# Fitting a minibinder to a helical surface of a Mucilaginibacter DNA-binding protein

How can a binder cover hydrophobic side chains without stranding the polar groups beside them? The target, a DNA-binding protein from Mucilaginibacter, poses this problem at a mostly helical site where proline, valine, leucine and phenylalanine lie among charged and hydrogen-bonding residues. Burying nonpolar surface is generally favorable, but a polar group that loses its water needs a new partner.

Target sequence: MTPALKAYIDSWLNEAGQDLLSAQRLREIEPMILDNACFHCQQAIEKYLKAFPIYHGLDIERTHNIIFLLSECANFDPVFATIDPLNINAYAVQGCYPDSNLLPEVEEAKAYYQLALQVRFLVTERVVFA

Starting binder, 88 residues: MSEKEKKEEKYKKEFEKYNKELQKMLKALEKGEDVDIKDIAKVVNKLWKVLADYEDLGSADKELAKVLSEDLKELAELLKEKKKKKKQ

The two are predicted to dock like this:
Amino acid sequence: MTPALKAYIDSWLNEAGQDLLSAQRLREIEPMILDNACFHCQQAIEKYLKAFPIYHGLDIERTHNIIFLLSECANFDPVFATIDPLNINAYAVQGCYPDSNLLPEVEEAKAYYQLALQVRFLVTERVVFA
Amino acid sequence: MSEKEKKEEKYKKEFEKYNKELQKMLKALEKGEDVDIKDIAKVVNKLWKVLADYEDLGSADKELAKVLSEDLKELAELLKEKKKKKKQ
Repeated sequence: MTPALKAYIDSWLNEAGQDLLSAQRLREIEPMILDNACFHCQQAIEKYLKAFPIYHGLDIERTHNIIFLLSECANFDPVFATIDPLNINAYAVQGCYPDSNLLPEVEEAKAYYQLALQVRFLVTERVVFA
Repeated sequence: MSEKEKKEEKYKKEFEKYNKELQKMLKALEKGEDVDIKDIAKVVNKLWKVLADYEDLGSADKELAKVLSEDLKELAELLKEKKKKKKQ
């Protein structure tokens, strides 16, 4: 693996981690904006799931479709087929479409945060630099 | 025993319960039995939830995460083997 490719993968993992930290903070400090916390969970998941195919030599996918990204990851490691994505794709467009139907309760926001932690766990265990 | 320690013990027992269930499914896969991926996913998701609740207590003990990691790696290998046999 070239240093440039490693740095590119690391940038995706780092930005995913920043989104996950943002989601954590928003859930803890700003409970009135739980939809933004869920948006950052979606962003973290998307970036982790993009880093994994890139690590396996694929080009970057320009999509927000988490279900598609999970199926792509499952081609390299079928454990990704056991992940329940919930309704996470609904948060992919949160900033573009103010929609009252995306008013998550505390337990829903917790579920999306736990999903993001599951994705982080699987990806960071499998993306290994020698 | 403190309240935190009682909850830790409760979550460890719950984790062991679901891990035993997962291990039965892994053994069934190893024997070539047809195990529905949706049933596997339900048990895996219960393990994830218990692990999350356990870690939220602030425990430094990483044994449960390590067990889940090993189980999921075994699951991946068994699923890859099943896919190869279907193509032969």

All complexes described here are computer models, and the binding outcomes are predicted from them rather than measured. Each step makes one mutation in the reference, the best design so far, which is initially the starting binder.

## Step 1: p.Lys80Ile

What happens when isoleucine replaces Lys80 in binder helix 3?

Result: Predicted binding is much weaker. Lys80 rests against target Pro78, whereas the variant has no reliable placement on the target. Isoleucine supplies hydrocarbon, but may lack the reach or charge this position needs.

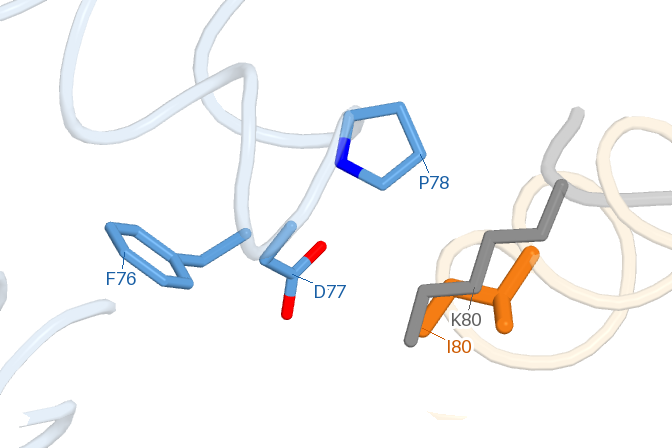
Close-up of p.Lys80Ile, with the old side chain gray, the new one orange, and target Phe76, Asp77 and Pro78 blue. Throughout, dashed lines are the polar contacts of just the one model drawn; the discussion ignores those that don't recur across predictions.

## Step 2: p.Asn45Ser

How does the binder respond when Asn45 in helix 2 becomes the smaller serine?

Result: Computed binding goes down sharply. Asn45 only grazes target Thr82, Asp84 and Gln118, yet the variant's position becomes uncertain. Serine may be too short to reach these polar neighbors, though such light contacts hardly explain so large a loss.

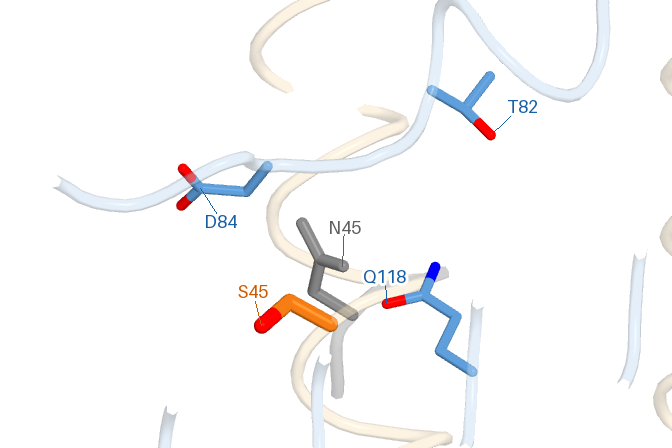
The p.Asn45Ser site with target Thr82, Asp84 and Gln118.

## Step 3: p.Lys73Arg

What follows from exchanging lysine for arginine at binder position 73, in helix 3?

Result: Predicted binding is about the same, and the reference keeps lysine. Lys73 brushes target Glu125 and Arg126. Arginine lies against Glu125, forms a salt bridge with it and hydrogen-bonds to its backbone. The cost of desolvating and ordering the side chain may cancel these gains.

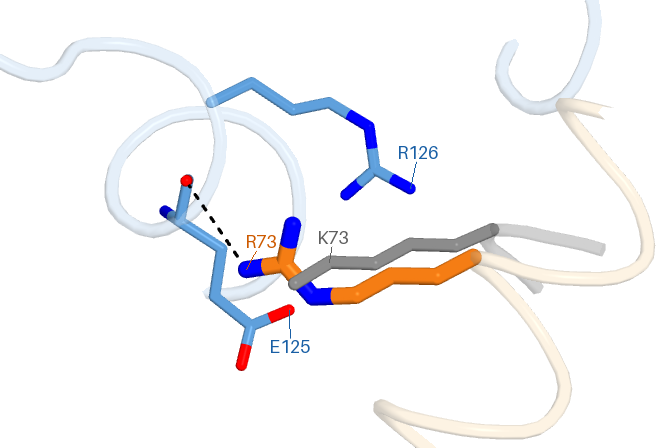
Target Glu125 and Arg126 beside p.Lys73Arg.

## Step 4: p.Ala41Asn

Binder Ala41, in helix 2, carries just a methyl group. What does asparagine do here?

Result: The modelled interface deteriorates severely. Alanine sits against target Thr82, and with asparagine no dependable complex emerges. The larger amide plausibly crowds a spot where the proteins approach closely.

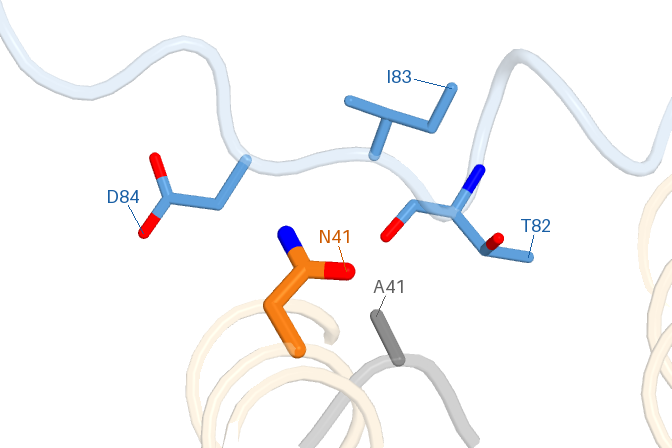
View of p.Ala41Asn with target Thr82, Ile83 and Asp84.

## Step 5: p.Lys80Glu

What is the effect of reversing the charge at binder position 80?

Result: Computed binding drops steeply. The complex in which lysine meets target Pro78 is no longer reliably predicted. Glutamate could be repelled by nearby target Asp77, although repulsion cannot explain the loss with neutral isoleucine.

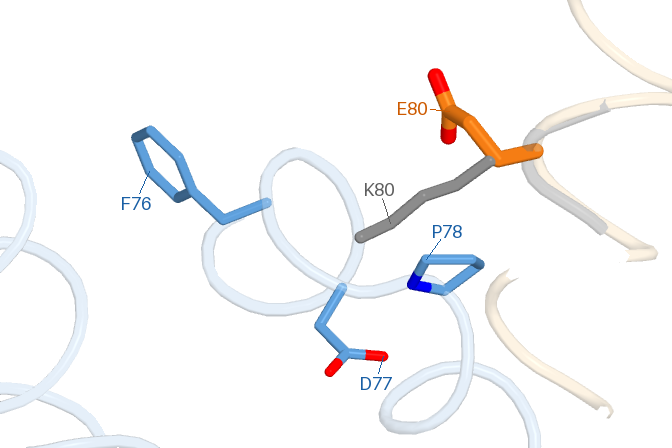
The p.Lys80Glu site with target Phe76, Asp77 and Pro78.

## Step 6: p.Lys80Val

How does compact, nonpolar valine fare in place of binder Lys80?

Result: Predicted binding is far weaker. Lysine's contact with target Pro78 gives way to an uncertain arrangement. All three replacements remove a long, flexible, positive side chain, suggesting that those properties suit the surface around target Asp77 and Pro78.

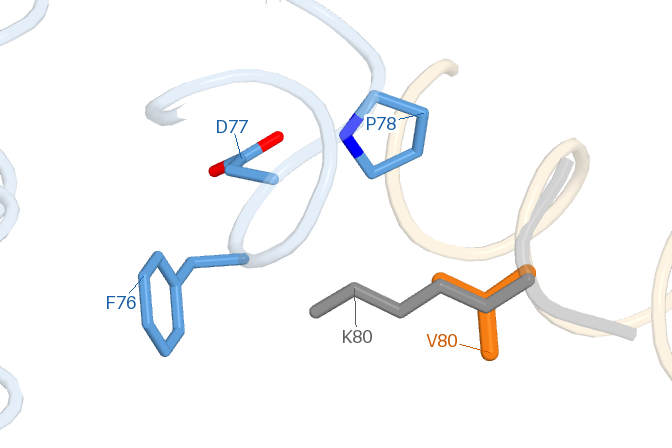
Target Phe76, Asp77 and Pro78 around p.Lys80Val.

## Step 7: p.Leu75Asn

What happens when binder Leu75, in helix 3, becomes polar asparagine?

Result: The modelled interface deteriorates greatly. Leucine has only marginal contact with target Val79 and Thr82, but the variant cannot be placed with confidence. Leucine may support the binder's own helical packing, a job for which asparagine is poorly suited.

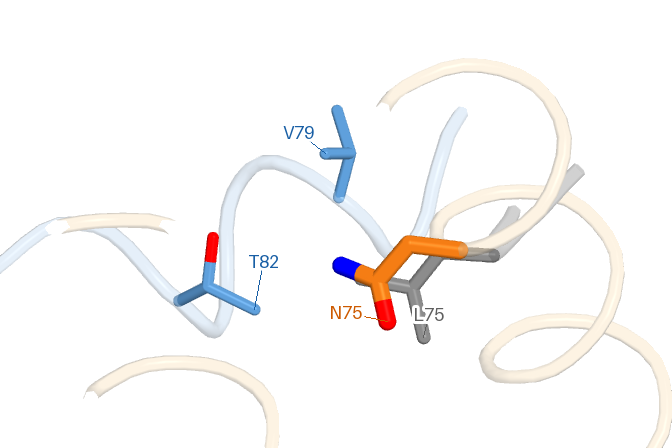
The p.Leu75Asn variant laid onto the reference pose, with target Val79 and Thr82.

## Step 8: p.Leu79Lys

One turn along binder helix 3, what does lysine do in place of Leu79?

Result: Computed binding goes down by a wide margin. Leucine covers target Pro78, while the lysine variant finds no convincing position. Proline's nonpolar ring probably favors a hydrophobic partner here over a charge that is costly to bury.

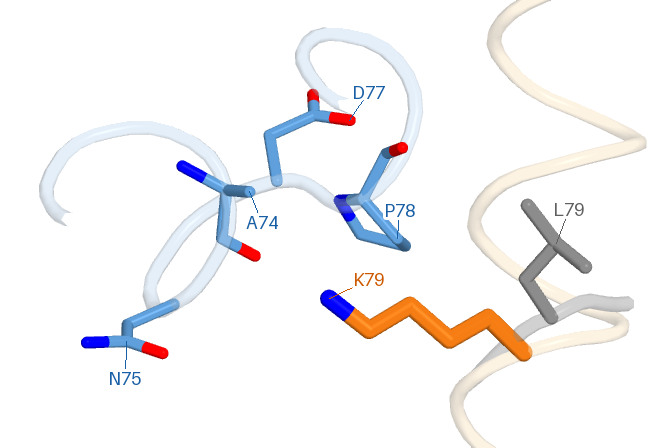
The p.Leu79Lys variant on the reference pose, with target Ala74, Asn75, Asp77 and Pro78.

## Step 9: p.Ala41Ser

What comes of adding a hydroxyl to binder Ala41?

Result: Predicted binding is stronger, and this variant becomes the reference. Serine retains alanine's packing against target Thr82, although binder Asp53 loses its salt bridge to target Lys110. The contacts do not clearly explain the gain, but a small hydroxyl may suit the polar threonine without the bulk of asparagine.

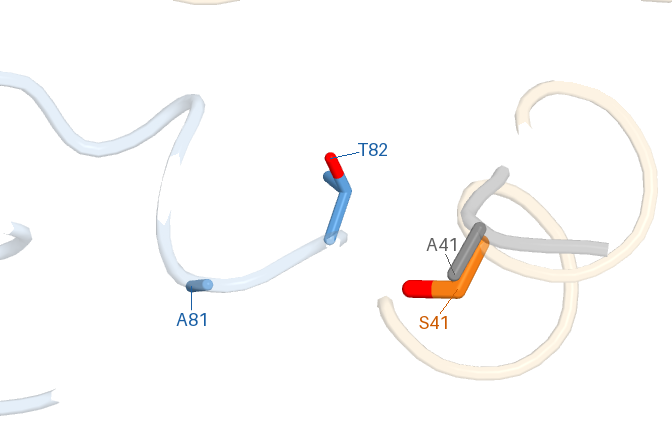
View of p.Ala41Ser with target Ala81 and Thr82.

## Step 10: p.Ser69Lys

How does a long, charged lysine compare with Ser69 in binder helix 3?

Result: The modelled interface deteriorates markedly. Both residues touch target Phe121, but lysine loses serine's hydrogen bond to target Glu125. Binder Trp48 and Leu72 also lose contact with target Leu122 and Val79, respectively. In exchange, binder Ile37 meets target Ala81, and binder Asp53 and Lys80 form salt bridges to target Lys110 and Asp77. The longer side chain appears to shift the binder into a poorer fit.

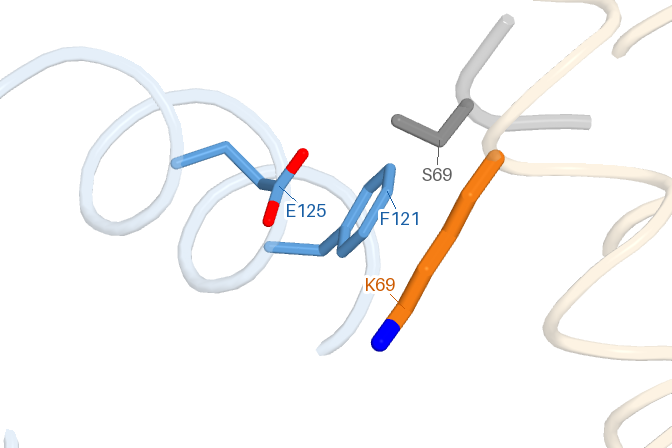
Target Phe121 and Glu125 beside p.Ser69Lys.

## Step 11: p.Trp48Phe

What happens when Trp48 in binder helix 2 becomes a smaller aromatic residue?

Result: Computed binding goes up, and Phe48 joins Ser41 in the reference. Like tryptophan, phenylalanine nestles against target Gln118, Phe121 and Leu122. Binder Leu51 now reaches target Phe121, while binder Asp53 regains its salt bridge to target Lys110 and hydrogen-bonds to target Gln114. The smaller ring may let helix 2 settle closer.

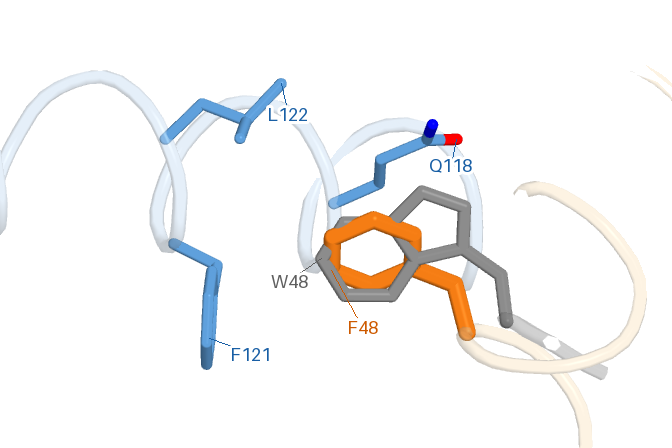
The p.Trp48Phe site with target Gln118, Phe121 and Leu122.

## Step 12: p.Lys62Glu

What does a charge reversal do at Lys62 in binder helix 3?

Result: Predicted binding is weaker. Neither residue contacts the target consistently, but binder Leu51 loses its packing against target Phe121. Any effect is presumably indirect, and the contacts do not reveal its route.

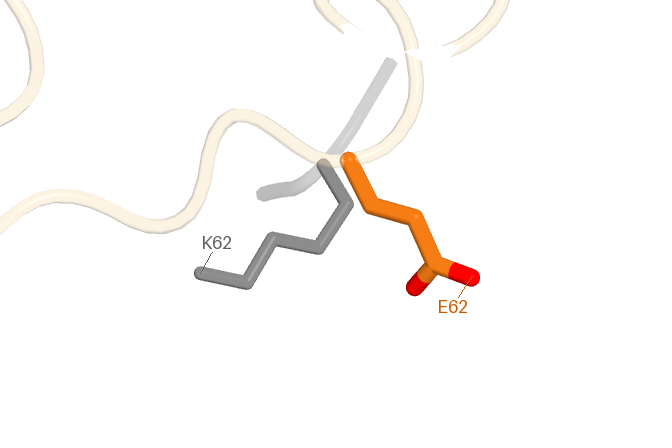
Close-up of p.Lys62Glu, with no target residue near enough to draw.

## Step 13: p.Lys49Met

How does uncharged methionine perform in place of Lys49 in binder helix 2?

Result: Computed binding goes down. Both side chains merely skim target Gln114, so the contacts leave this loss unexplained.

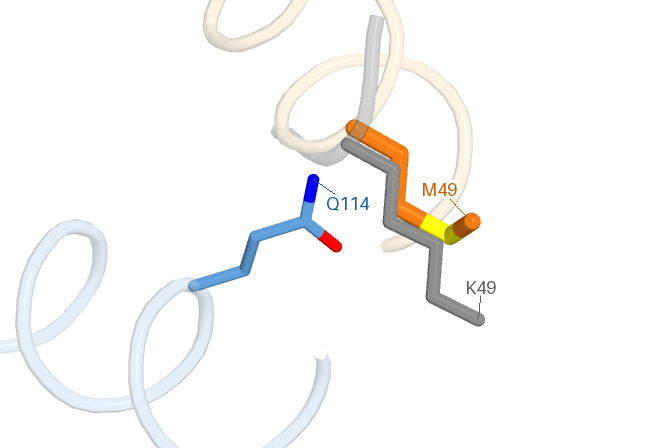
View of p.Lys49Met with target Gln114.

## Step 14: p.Leu68His

What follows when histidine replaces Leu68 in binder helix 3?

Result: Predicted binding is much weaker. Leucine has no persistent target contact in the reference, yet the variant lacks a trustworthy bound arrangement. A polar ring may disturb the packing that holds the binder's helices together.

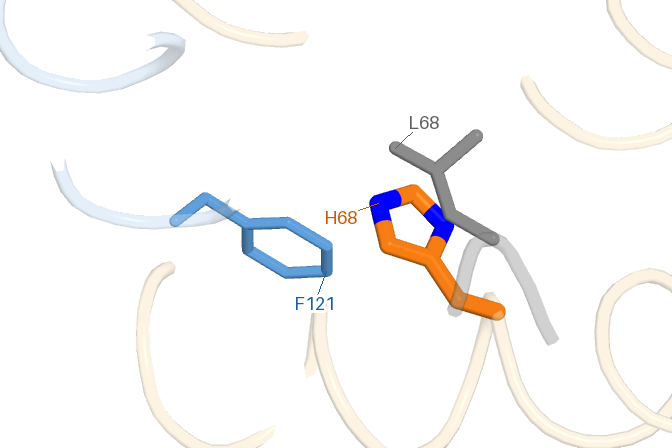
The p.Leu68His variant on the reference pose, with target Phe121.

## Step 15: p.Phe48Asn

What is the effect of trading the ring of binder Phe48 for a small amide?

Result: The modelled interface deteriorates drastically. Phenylalanine spans target Gln118, Phe121 and Leu122, whereas asparagine yields no well-defined complex. It is probably too small and polar to cover this largely hydrophobic patch.

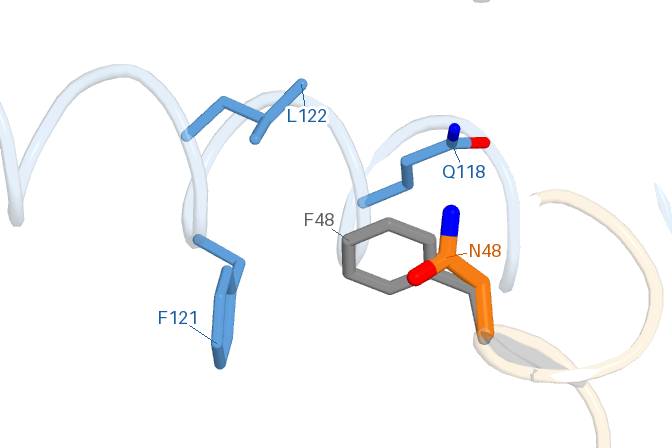
The p.Phe48Asn variant on the reference pose, with target Gln118, Phe121 and Leu122.

## Step 16: p.Asp53Leu

Leucine resembles aspartate in shape but is nonpolar. How does it fare at binder position 53, in helix 2?

Result: Computed binding falls a long way. Aspartate's salt bridge to target Lys110 and hydrogen bond to target Gln114 disappear, and leucine makes no lasting contact in their place. Binder Ala52 also loses its packing against Gln114. The carboxylate seems to tether this part of the helix.

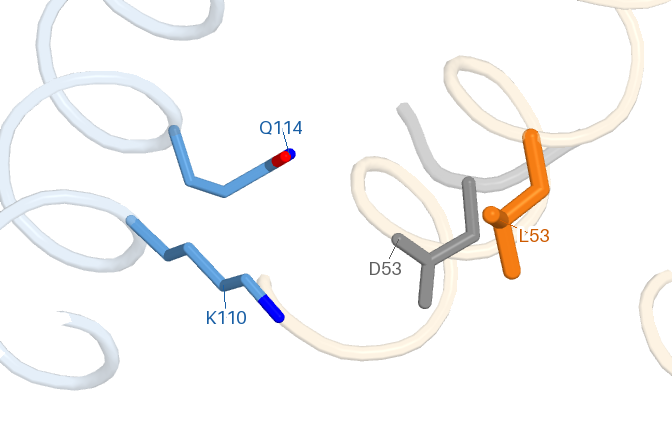
Target Lys110 and Gln114 beside p.Asp53Leu.

## Step 17: p.Phe48Leu

What happens when binder Phe48 becomes leucine, hydrophobic but not aromatic?

Result: Predicted binding is far weaker. Without the ring against target Gln118, Phe121 and Leu122, the binder has no secure placement. Taken with tryptophan and asparagine, this suggests that the patch favors a flat aromatic face of moderate size.

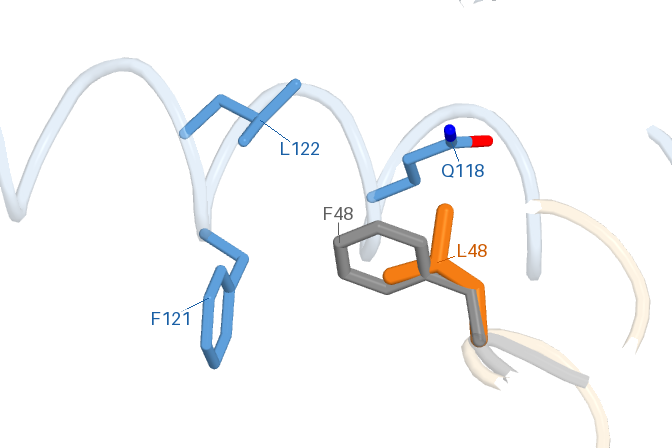
The p.Phe48Leu variant on the reference pose, with target Gln118, Phe121 and Leu122.

## Step 18: p.Ala76Ser

What does serine do in place of Ala76 in binder helix 3?

Result: The modelled interface improves, and Ser76 enters the reference. Alanine only brushes target Asp77, Pro78 and Val79, while serine hydrogen-bonds to target Asp77 and Arg126. A hydroxyl can both donate and accept, which probably suits this oppositely charged pair. The backbone of binder Leu72 also gains a hydrogen bond to Arg126, and binder Leu68 and Lys80 now lie against target Phe121 and Asp77, respectively.

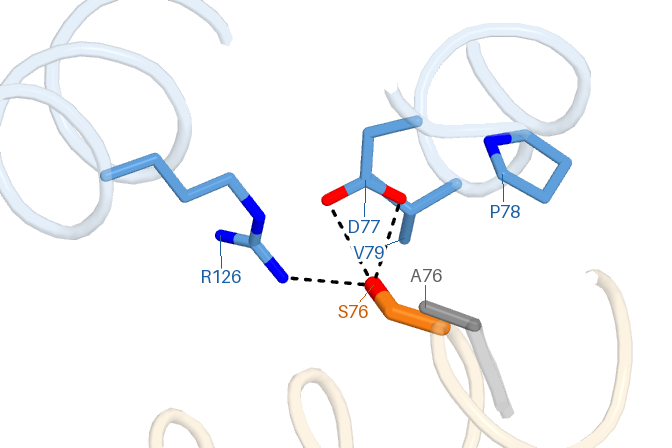
The p.Ala76Ser site with target Asp77, Pro78, Val79 and Arg126.

## Step 19: p.Lys62Glu

With Ser76 in the binder, what does glutamate at position 62 do?

Result: Computed binding is essentially unchanged, and the reference keeps lysine. Again, neither residue engages the target steadily. The bonds around Ser76 may buffer the loss seen in step 12, though the contacts do not establish this.

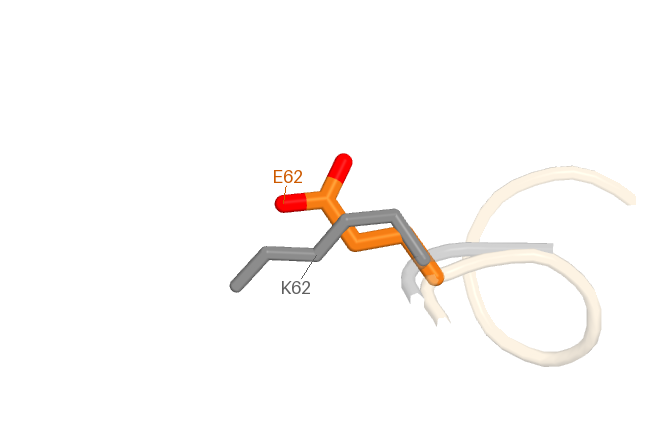
View of p.Lys62Glu, with no target residue close enough to show.

## The final design

The best design carries p.Ala41Ser, p.Trp48Phe and p.Ala76Ser. Its predicted binding is far stronger than that of the starting binder, and its interface is modelled with confidence.

Final sequence: MSEKEKKEEKYKKEFEKYNKELQKMLKALEKGEDVDIKDISKVVNKLFKVLADYEDLGSADKELAKVLSEDLKELSELLKEKKKKKKQ

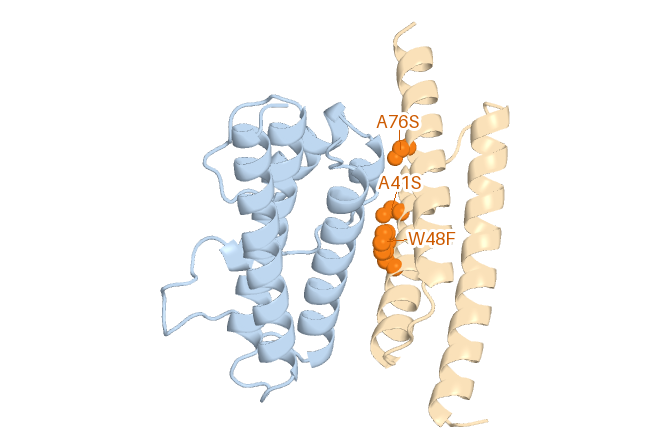
The final complex, with the target pale blue, the binder pale orange, and side chains that differ from the start as orange spheres.

## What this target wants from a binder

The predictions favor an aromatic residue at binder position 48, with phenylalanine ahead of tryptophan, against target Gln118, Phe121 and Leu122. Binder Leu51 and Leu68 add cover for target Phe121, while binder Leu79 and Lys80 cover target Pro78.

Around this packing, the models favor closely matched polar groups. Serines at binder positions 41, 69 and 76 hydrogen-bond in the final complex to the target's Thr82 backbone, Glu125, and the Asp77 and Arg126 pair, respectively. Binder Asn45 bonds to target Gln118, and binder Asp53 engages target Lys110 and Gln114.

The predictions disfavor the larger residues tried at binder positions 41 and 69, shortening Asn45, losing the ring at 48, and removing the charge of Lys49, Asp53 or Lys80. They also disfavor polar replacements for binder Leu68, Leu75 and Leu79, even where the leucine has little contact with the target.